# Editing a nanobody against precorrin-2 dehydrogenase

A surface that mixes hydrocarbon with charge sets a binder two tasks: burying greasy side chains, and leaving the charged ones either paired or in water. The site here, a mostly helical patch on precorrin-2 dehydrogenase from Actinomycetota, was such a surface, and the binder was a nanobody. All structures and binding changes were computed from modelled interfaces, not measured.

Target sequence: MPSYVACLDLTGRRVLVVGDARHKVRALEDAGADVTVVDRYEREQLDGVWLVVCVDREQGEQVFADASARHVFCNVEDVRELCSFILPAIHRRGDITVAVSTDGASPVLAQWLRDRFASQIGFEHEQLAVELRRIRPWVKRAFDTYEERRDYFRAAVAKVLG

Starting nanobody: QVQLVESGGGLVQAGGSLRLSCAASGLTFSDSLLGWFRQAPGKEREFVAAIMWGDITLYADSVKGRFTISRDNSKNTQYLQMNSLKPEDTAVYYCAAADLSRRSGTFDGDYWGQGTQVTVSS

Computed backbone of the complex, before any changes:
Amino acid sequence: MPSYVACLDLTGRRVLVVGDARHKVRALEDAGADVTVVDRYEREQLDGVWLVVCVDREQGEQVFADASARHVFCNVEDVRELCSFILPAIHRRGDITVAVSTDGASPVLAQWLRDRFASQIGFEHEQLAVELRRIRPWVKRAFDTYEERRDYFRAAVAKVLG
Amino acid sequence: QVQLVESGGGLVQAGGSLRLSCAASGLTFSDSLLGWFRQAPGKEREFVAAIMWGDITLYADSVKGRFTISRDNSKNTQYLQMNSLKPEDTAVYYCAAADLSRRSGTFDGDYWGQGTQVTVSS
């Protein structure tokens, strides 16, 4: 079942975590989310929440039911039928994100591939991303068409990395 | 303290040439995105040219083919060679630099020189 892939802006947005999931809390906070962590889920805790992650399987059915009714994205760890979104294997370096999903076929394969691709992302890629971001407004002023801008960026990347 | 100091401006006849220089202290140009901007009276400051890591250049359409940006890292200096000058090129020209160790912001705010006047007479 193919999932729609997106990068979410969680800056200042409320997120609920049910259960002890320190690494998931840190990842959400790094994305700017306003994270609330609870051991015992209560329905009112979903008020104003954009998504919920539940690592306590015993509370998962109730969390999923309430989140679904309120159109809140829900992930119950290891219970795919109680998930309205899934988390890929992720690596980040600066502004570059590598995400690998096998749509649940094999988390181990996804992690193996993530690590392989991550090993190919180095300082030169991180720095080029910064430089390209900074010159982008002027590329838009220098060229009138999307194709000219694309060709400029393609040539720049190829010259630095190629 | 970062300082950018422009030189080489002046008065020139249409069709003539000028070479602007910008020397830096407190910043290493080999590790920077470098550029030139200009501002004519009554107009907004506009982009002229930039040179990226790897010596990849970018030019505004109005100067393409006439202006060449370059750098000499051993002298911590960038240059703008301006050929076939037109009265429309009359402006104050500003040297600019962006420290690539910074991840936030746009190029147009890191460091600027005081500007040098270029006047092209018809």
């Amino acid at each position: 079942m193919p999932s729609y892939v997106a990068c979410l802006d969680l800056t200042g947005r409320r997120v609920l975590v049910v259960g002890d999931a320190r690494h998931k809390v840190r990842a959400l906070e790094d994305a700017g989310a306003d994270v609330t962590v609870v051991d015992r889920y209560e329905r009112e805790q979903l008020d104003g929440v954009w998504l919920v992650v539940c690592v306590d399987r015993e509370q998962g059915e109730q969390v999923f039911a309430d989140a679904s009714a309120r159109h809140v994205f829900c992930n119950v760890e290891d219970v795919r039928e109680l998930c309205s979104f899934i988390l890929p294997a992720i690596h980040r370096r600066g502004d570059i994100t590598v995400a690998v999903s096998t749509d649940g076929a094999s988390p181990v394969l996804a992690q193996w591939l993530r690590d392989r691709f991550a090993s190919q992302i180095g300082f030169e890629h991180e720095q080029l991303a910064v430089e390209l971001r900074r010159i982008r407004p002027w590329v838009k002023r220098a060229f009138d068409t999307y194709e000219e801008r694309r060709d400029y960026f393609r040539a720049a990347v190829a010259k630095v990395l190629g | 303290q970062v300082q950018l100091v422009e030189s080489g401006g002046g008065l020139v006849q249409a069709g003539g040439s000028l070479r602007l220089s910008c020397a830096a202290s407190g910043l290493t140009f080999s590790d920077s995105l470098l550029g030139w901007f200009r501002q004519a009276p009554g107009k907004e400051r506009e982009f002229v040219a930039a040179i990226m890591w790897g010596d990849i250049t970018l030019y505004a359409d109005s100067v393409k083919g006439r202006f060449t940006i370059s750098r000499d890292n051993s002298k911590n200096t960038q240059y703008l060679q301006m050929n076939s000058l037109k009265p429309e090129d009359t402006a104050v020209y500003y040297c600019a630099a962006a420290d690539l160790s910074r991840r936030s912001g746009t190029f147009d705010g890191d460091y600027w020189g005081q500007g040098t006047q270029v006047t092209v007479s018809s």

Numbering is sequential along each chain, with no antibody scheme. Edits were always in the binder, and each design was built on and compared with the working design, the best so far, which changed only where stated.

Design 1. With asparagine in place of Arg103 in CDR3, predicted binding was about the same. The arginine had touched the target's Gly94 and formed a salt bridge with its Asp95, whereas asparagine only brushed target Arg133. That bridge apparently contributed little, and the edit was not kept.

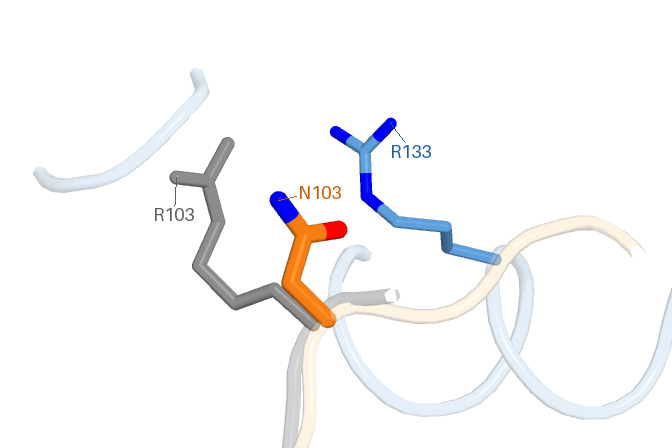
Asparagine at 103 near target Arg133, with the old binder overlaid on the new pose (old side chain gray, new orange, target residues blue). The close-ups each come from a single predicted structure, whose polar contacts are dashed; the discussion ignores those that don't recur across predictions.

Design 2. Asparagine in place of Leu33 (CDR1) and glutamate in place of Thr106 (CDR3) gave a nanobody predicted to bind far worse. Leu33 had rested against target Arg134 and Ile135, while Thr106 had hardly reached Arg134. No reliable pose emerged, but an amide would plausibly cover isoleucine less well than leucine did.

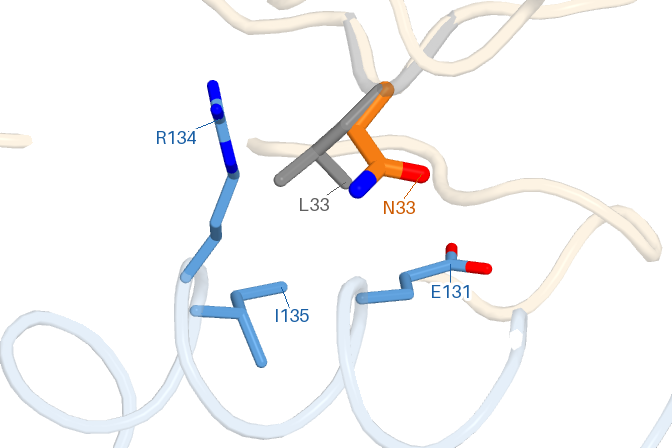
Asparagine at 33, overlaid on the earlier pose, with target Glu131, Arg134 and Ile135.

Design 3. Tyrosine in place of Leu33, with asparagine in place of Asp110 (CDR3), was predicted to bind far worse. The model could not place this binder confidently. The ring may have crowded the leucine's space, and neutral asparagine could not reproduce Asp110's salt bridge to target Arg134.

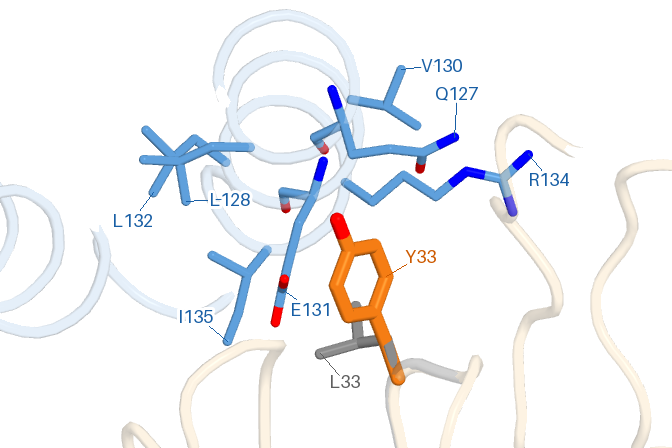
Tyrosine at 33, overlaid on the earlier pose, with target residues including Glu131, Arg134 and Ile135.

Design 4. Phenylalanine in place of Leu33 and asparagine in place of Ser104 (CDR3) left predicted binding far worse, with an uncertain pose. Phenylalanine kept position 33 hydrophobic, so shape may have mattered too. However, Ser104 had made a backbone hydrogen bond with target Arg134, and either edit could have been responsible.

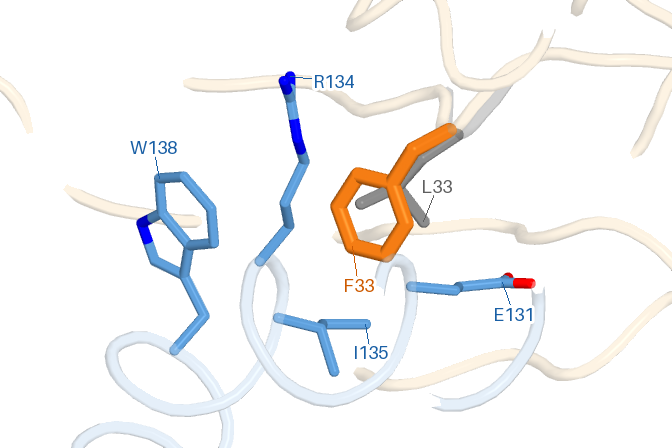
Phenylalanine at 33, overlaid on the earlier pose, with target Glu131, Arg134, Ile135 and Trp138.

Design 5. With glycine in place of Ile56 and serine in place of Leu58, both in CDR2, the binder was predicted to bind far worse. Leu58 had nestled among the target's Ile135, Trp138, Val139, Ala142, Phe143 and Tyr152, and Ile56 had covered its Tyr152, Ala156 and Lys159. No dependable pose remained, probably because too little hydrocarbon was left to cover this patch.

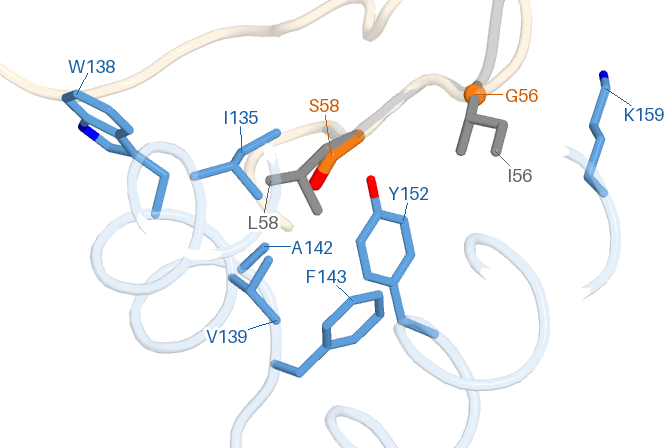
Serine at 58 and glycine at 56, overlaid on the earlier pose, with target residues including Trp138, Tyr152 and Lys159.

Design 6. Phenylalanine in place of Met52 (CDR2), plus asparagine in place of Leu58, made predicted binding far worse. Flexible Met52 had lain along target Glu131, Leu132 and Ile135. The new pose was unresolved, but a rigid ring might fit there poorly, and an amide at 58 would face mostly nonpolar neighbours.

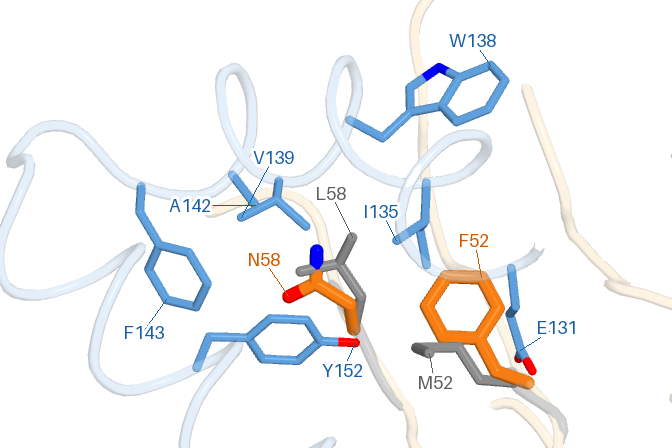
Asparagine at 58 and phenylalanine at 52, overlaid on the earlier pose, with target residues including Glu131, Ile135 and Phe143.

Design 7. Arginine in place of Leu58, with asparagine in place of Asp110, was predicted to bind far worse. There was no trustworthy pose to inspect. In the old arrangement, these edits would have pushed a charge into the hydrophobic patch and removed the charge paired with target Arg134.

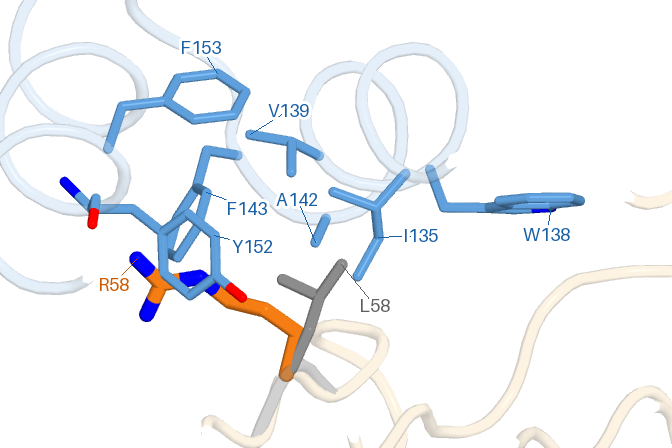
Arginine at 58, overlaid on the earlier pose, with target residues including Val139, Phe143 and Tyr152.

Design 8. Valine in place of Phe107 (CDR3) was predicted to bind better and became the working design. Phenylalanine had leaned on target Trp138, whereas valine merely grazed Arg134. Meanwhile the binder's framework residues Phe37 and Phe47 gained contact with target Arg141, Phe47 also reached Ala142, and binder Asp61 no longer sat near the like-charged target Asp144. Removing the ring may have let the whole nanobody settle more favorably.

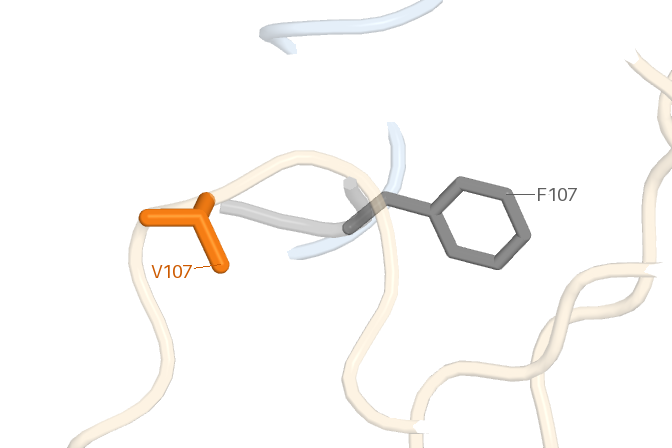
Valine at 107, with the old binder overlaid on the new pose and no target residue near enough to draw.

Design 9. With valine in place of Thr57 (CDR2) and glutamate in place of Asp110, predicted binding was worse. Position 57 lost its backbone hydrogen bond to target Tyr152. Glutamate kept the negative charge but only skimmed target Arg134 and Trp138, forming no salt bridge, which suggested that the acid's length mattered. Binder Trp53, Leu100 and Asp108 also lost contacts.

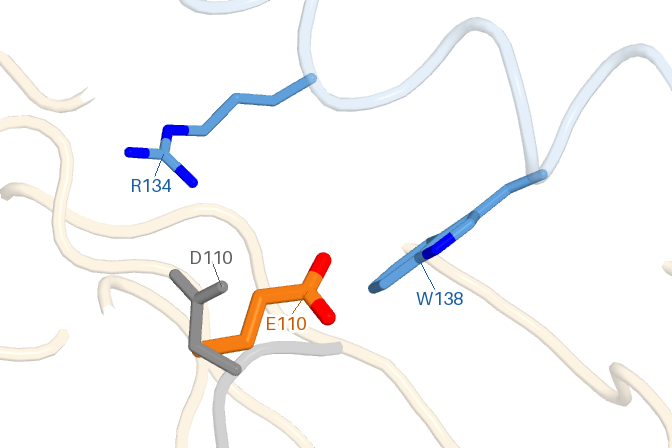
Glutamate at 110 with target Arg134 and Trp138.

Design 10. Proline in place of Leu34 (CDR1) and asparagine in place of Asp108 (CDR3) were together predicted to bind far worse. In the working design, Asp108 had formed a salt bridge with target Arg141 and a backbone hydrogen bond with Trp138, which Leu34 scarcely met. The pose became uncertain, perhaps through the lost charge or through proline distorting the nanobody's fold.

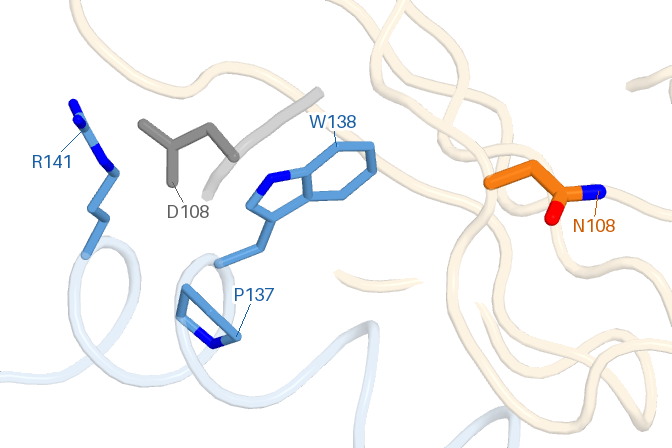
Asparagine at 108, overlaid on the earlier pose, with target Pro137, Trp138 and Arg141.

Design 11. Alanine in place of Thr57, with valine in place of Asp108, made predicted binding far worse. No convincing pose was found. Valine could not pair with target Arg141 as aspartate had, and alanine may have disturbed the backbone contact with target Tyr152.

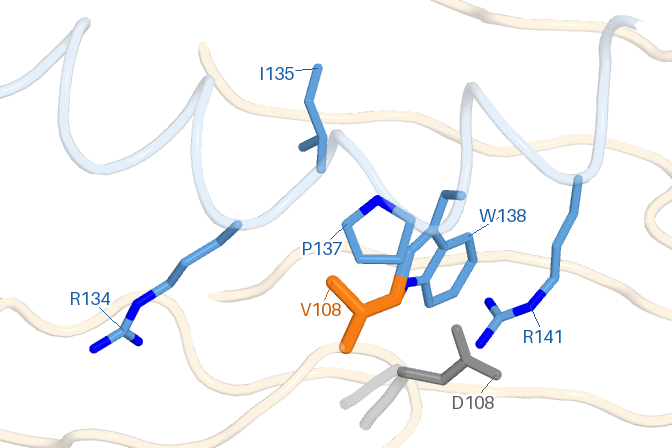
Valine at 108 with target Arg134, Ile135, Pro137, Trp138 and Arg141.

Design 12. With asparagine in place of Trp53 (CDR2) and tryptophan in place of Gly109 (CDR3), the nanobody was predicted to bind far worse. Trp53 had spread across target Glu124, Gln127 and Glu131, while Gly109 lay at the edge of target Trp138. Without a firm pose the cause stayed open: asparagine may have been too short, or the new tryptophan too bulky.

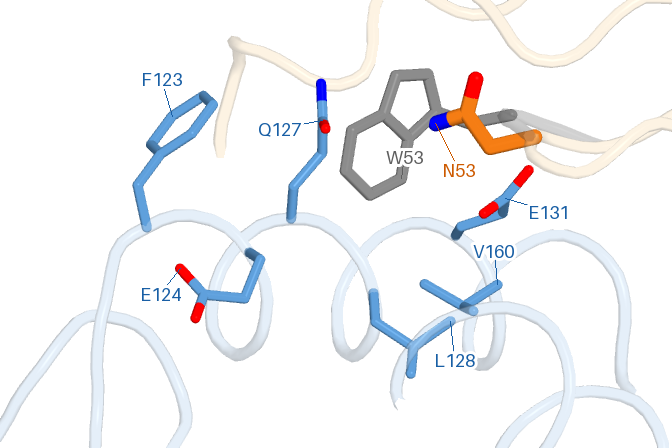
Asparagine at 53 with target residues including Glu124, Gln127 and Glu131.

Design 13. Isoleucine in place of Thr106 and glycine in place of Asp108 left predicted binding far worse, with no secure pose. Thr106 had only skirted target Pro137, so losing the aspartate beside target Trp138 and Arg141 seemed the likelier cause. Still, no edit at 108 had been tested alone.

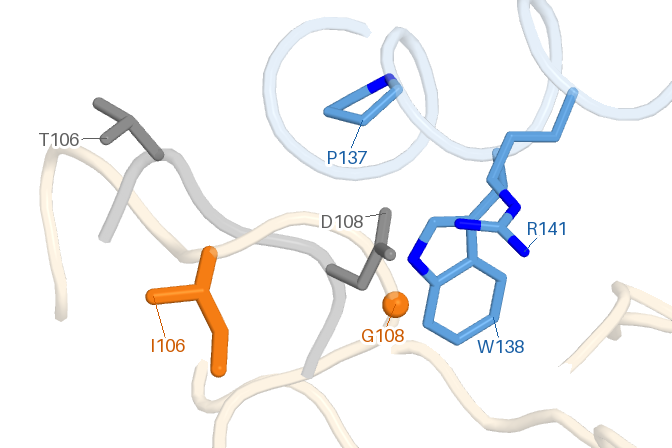
Glycine at 108 and isoleucine at 106 with target Pro137, Trp138 and Arg141.

Design 14. Aspartate in place of Gly105 and alanine in place of Gly109, both in CDR3, gave a binder predicted to bind better, and it became the working design. Gly105 had barely met target Arg134, whereas aspartate formed a salt bridge with target Arg136. Ala109 lightly touched target Arg134 and Trp138, and binder Ala98 and Arg103 gained contacts. Extra acid plausibly suited this arginine-rich helix, though replacing glycines may also have steadied the loop.

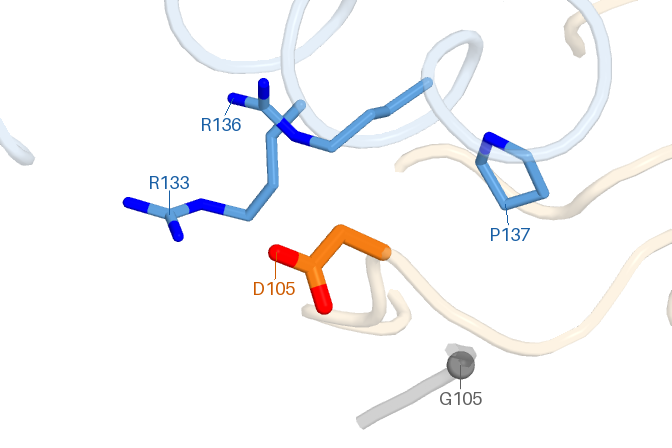
Aspartate at 105 with target Arg133, Arg136 and Pro137, the old binder overlaid on the new pose.

Design 15. Leucine in place of Tyr59 (CDR2), with tyrosine in place of Asp110, was predicted to bind far worse. Tyr59 had made only glancing contact with target Ala142. The pose was unreliable, but the result fitted the other edits at 110, none of which offered the short acid that paired with target Arg134.

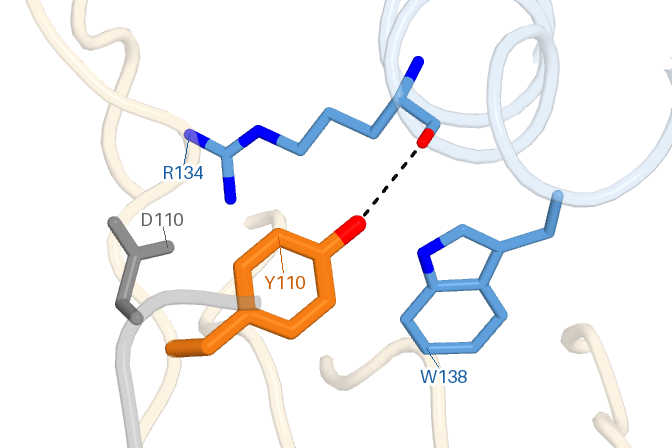
Tyrosine at 110 with target Arg134 and Trp138.

Design 16. With arginine in place of Trp53 and valine in place of Ile56, predicted binding was better, and this became the working design. Arginine kept tryptophan's contacts with target Gln127, Glu131 and Val160, including the backbone hydrogen bond to Glu131. It traded Glu124 for Leu128 and added a salt bridge to Glu131. Valine still covered target Ala156 and Lys159, exchanging Val160 for Tyr152, while binder Ala98 lost its recent contacts. The charge pair was an appealing explanation, but the edits were not separated.

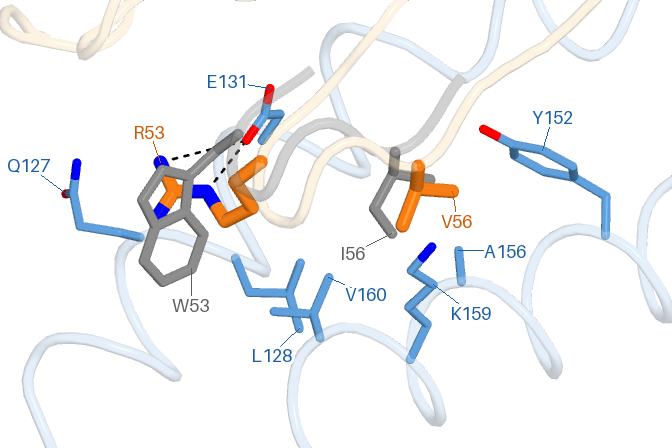
Arginine at 53 and valine at 56 with target residues including Leu128, Glu131, Tyr152 and Lys159.

Design 17. Isoleucine in place of Leu33 and tyrosine in place of Leu58 made predicted binding far worse. Isoleucine kept leucine's neighbours and added target Glu131, but tyrosine lost target Trp138, Ala142 and Phe143. Binder Met52 also left target Ile135, and Arg53 lost its backbone hydrogen bond. The larger ring may have pried CDR2 out of position.

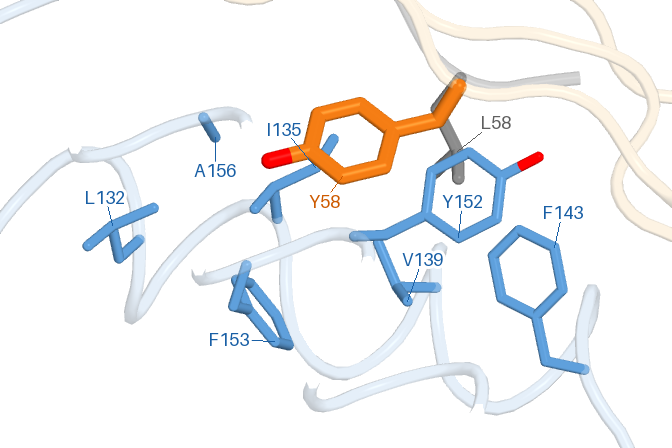
Tyrosine at 58 with target residues including Ile135, Val139, Phe143 and Tyr152.

Design 18. Proline in place of Val107 left predicted binding essentially unchanged and was not kept. Both residues only brushed target Pro137, suggesting that a compact side chain sufficed here.

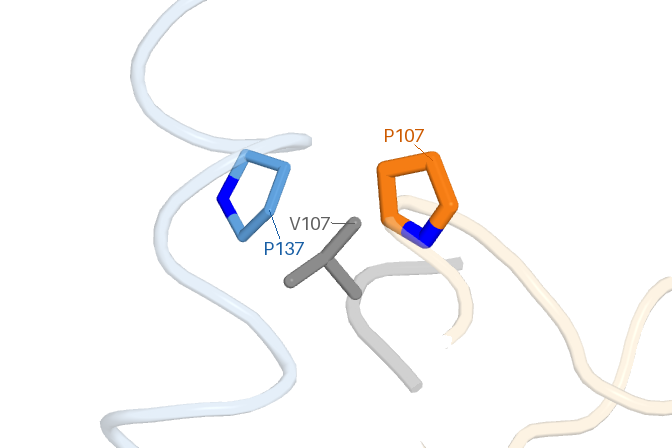
Proline at 107 with target Pro137.

Design 16 was the best overall, carrying Arg53, Val56, Asp105, Val107 and Ala109. It was predicted to bind far better than the start, with moderate confidence in the interface.

Final nanobody: QVQLVESGGGLVQAGGSLRLSCAASGLTFSDSLLGWFRQAPGKEREFVAAIMRGDVTLYADSVKGRFTISRDNSKNTQYLQMNSLKPEDTAVYYCAAADLSRRSDTVDADYWGQGTQVTVSS

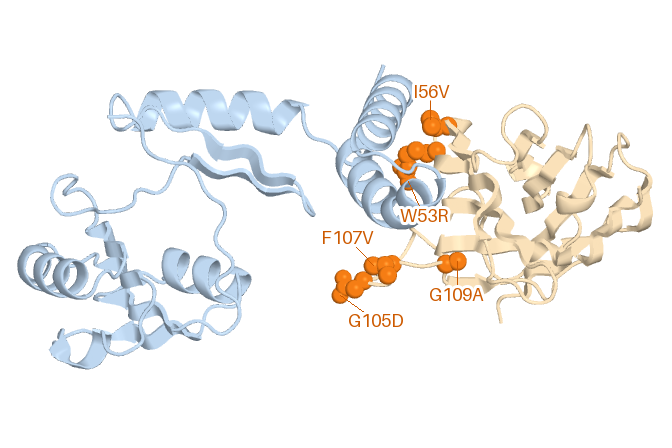
The final complex, target pale blue and binder pale orange, with side chains that differ from the start as orange spheres.

The predictions favored a closely fitted hydrophobic core. Binder Leu33, Met52 and Leu58 surrounded target Ile135, with Leu58 reaching the patch around Val139, Phe143 and Tyr152. Binder Val56 covered target Ala156, Thr57 hydrogen-bonded through the backbone to target Tyr152, and Phe37 and Phe47 lay against target Trp138 and Arg141.

Around that core, they favored complementary charge: arginine at 53 for target Glu131, and aspartate at 110 for target Arg134. Aspartates at 105 and 108 also appeared useful, although their salt bridges were not evident in the final model, where Asp108 made a backbone hydrogen bond to target Arg134.

The predictions argued against polar or aromatic replacements at 33 and 58, losing the aspartate at 108 or 110, and bulk at 107 or 109. Only the preference at 107 was isolated by single edits; the rest were inferences from pairs.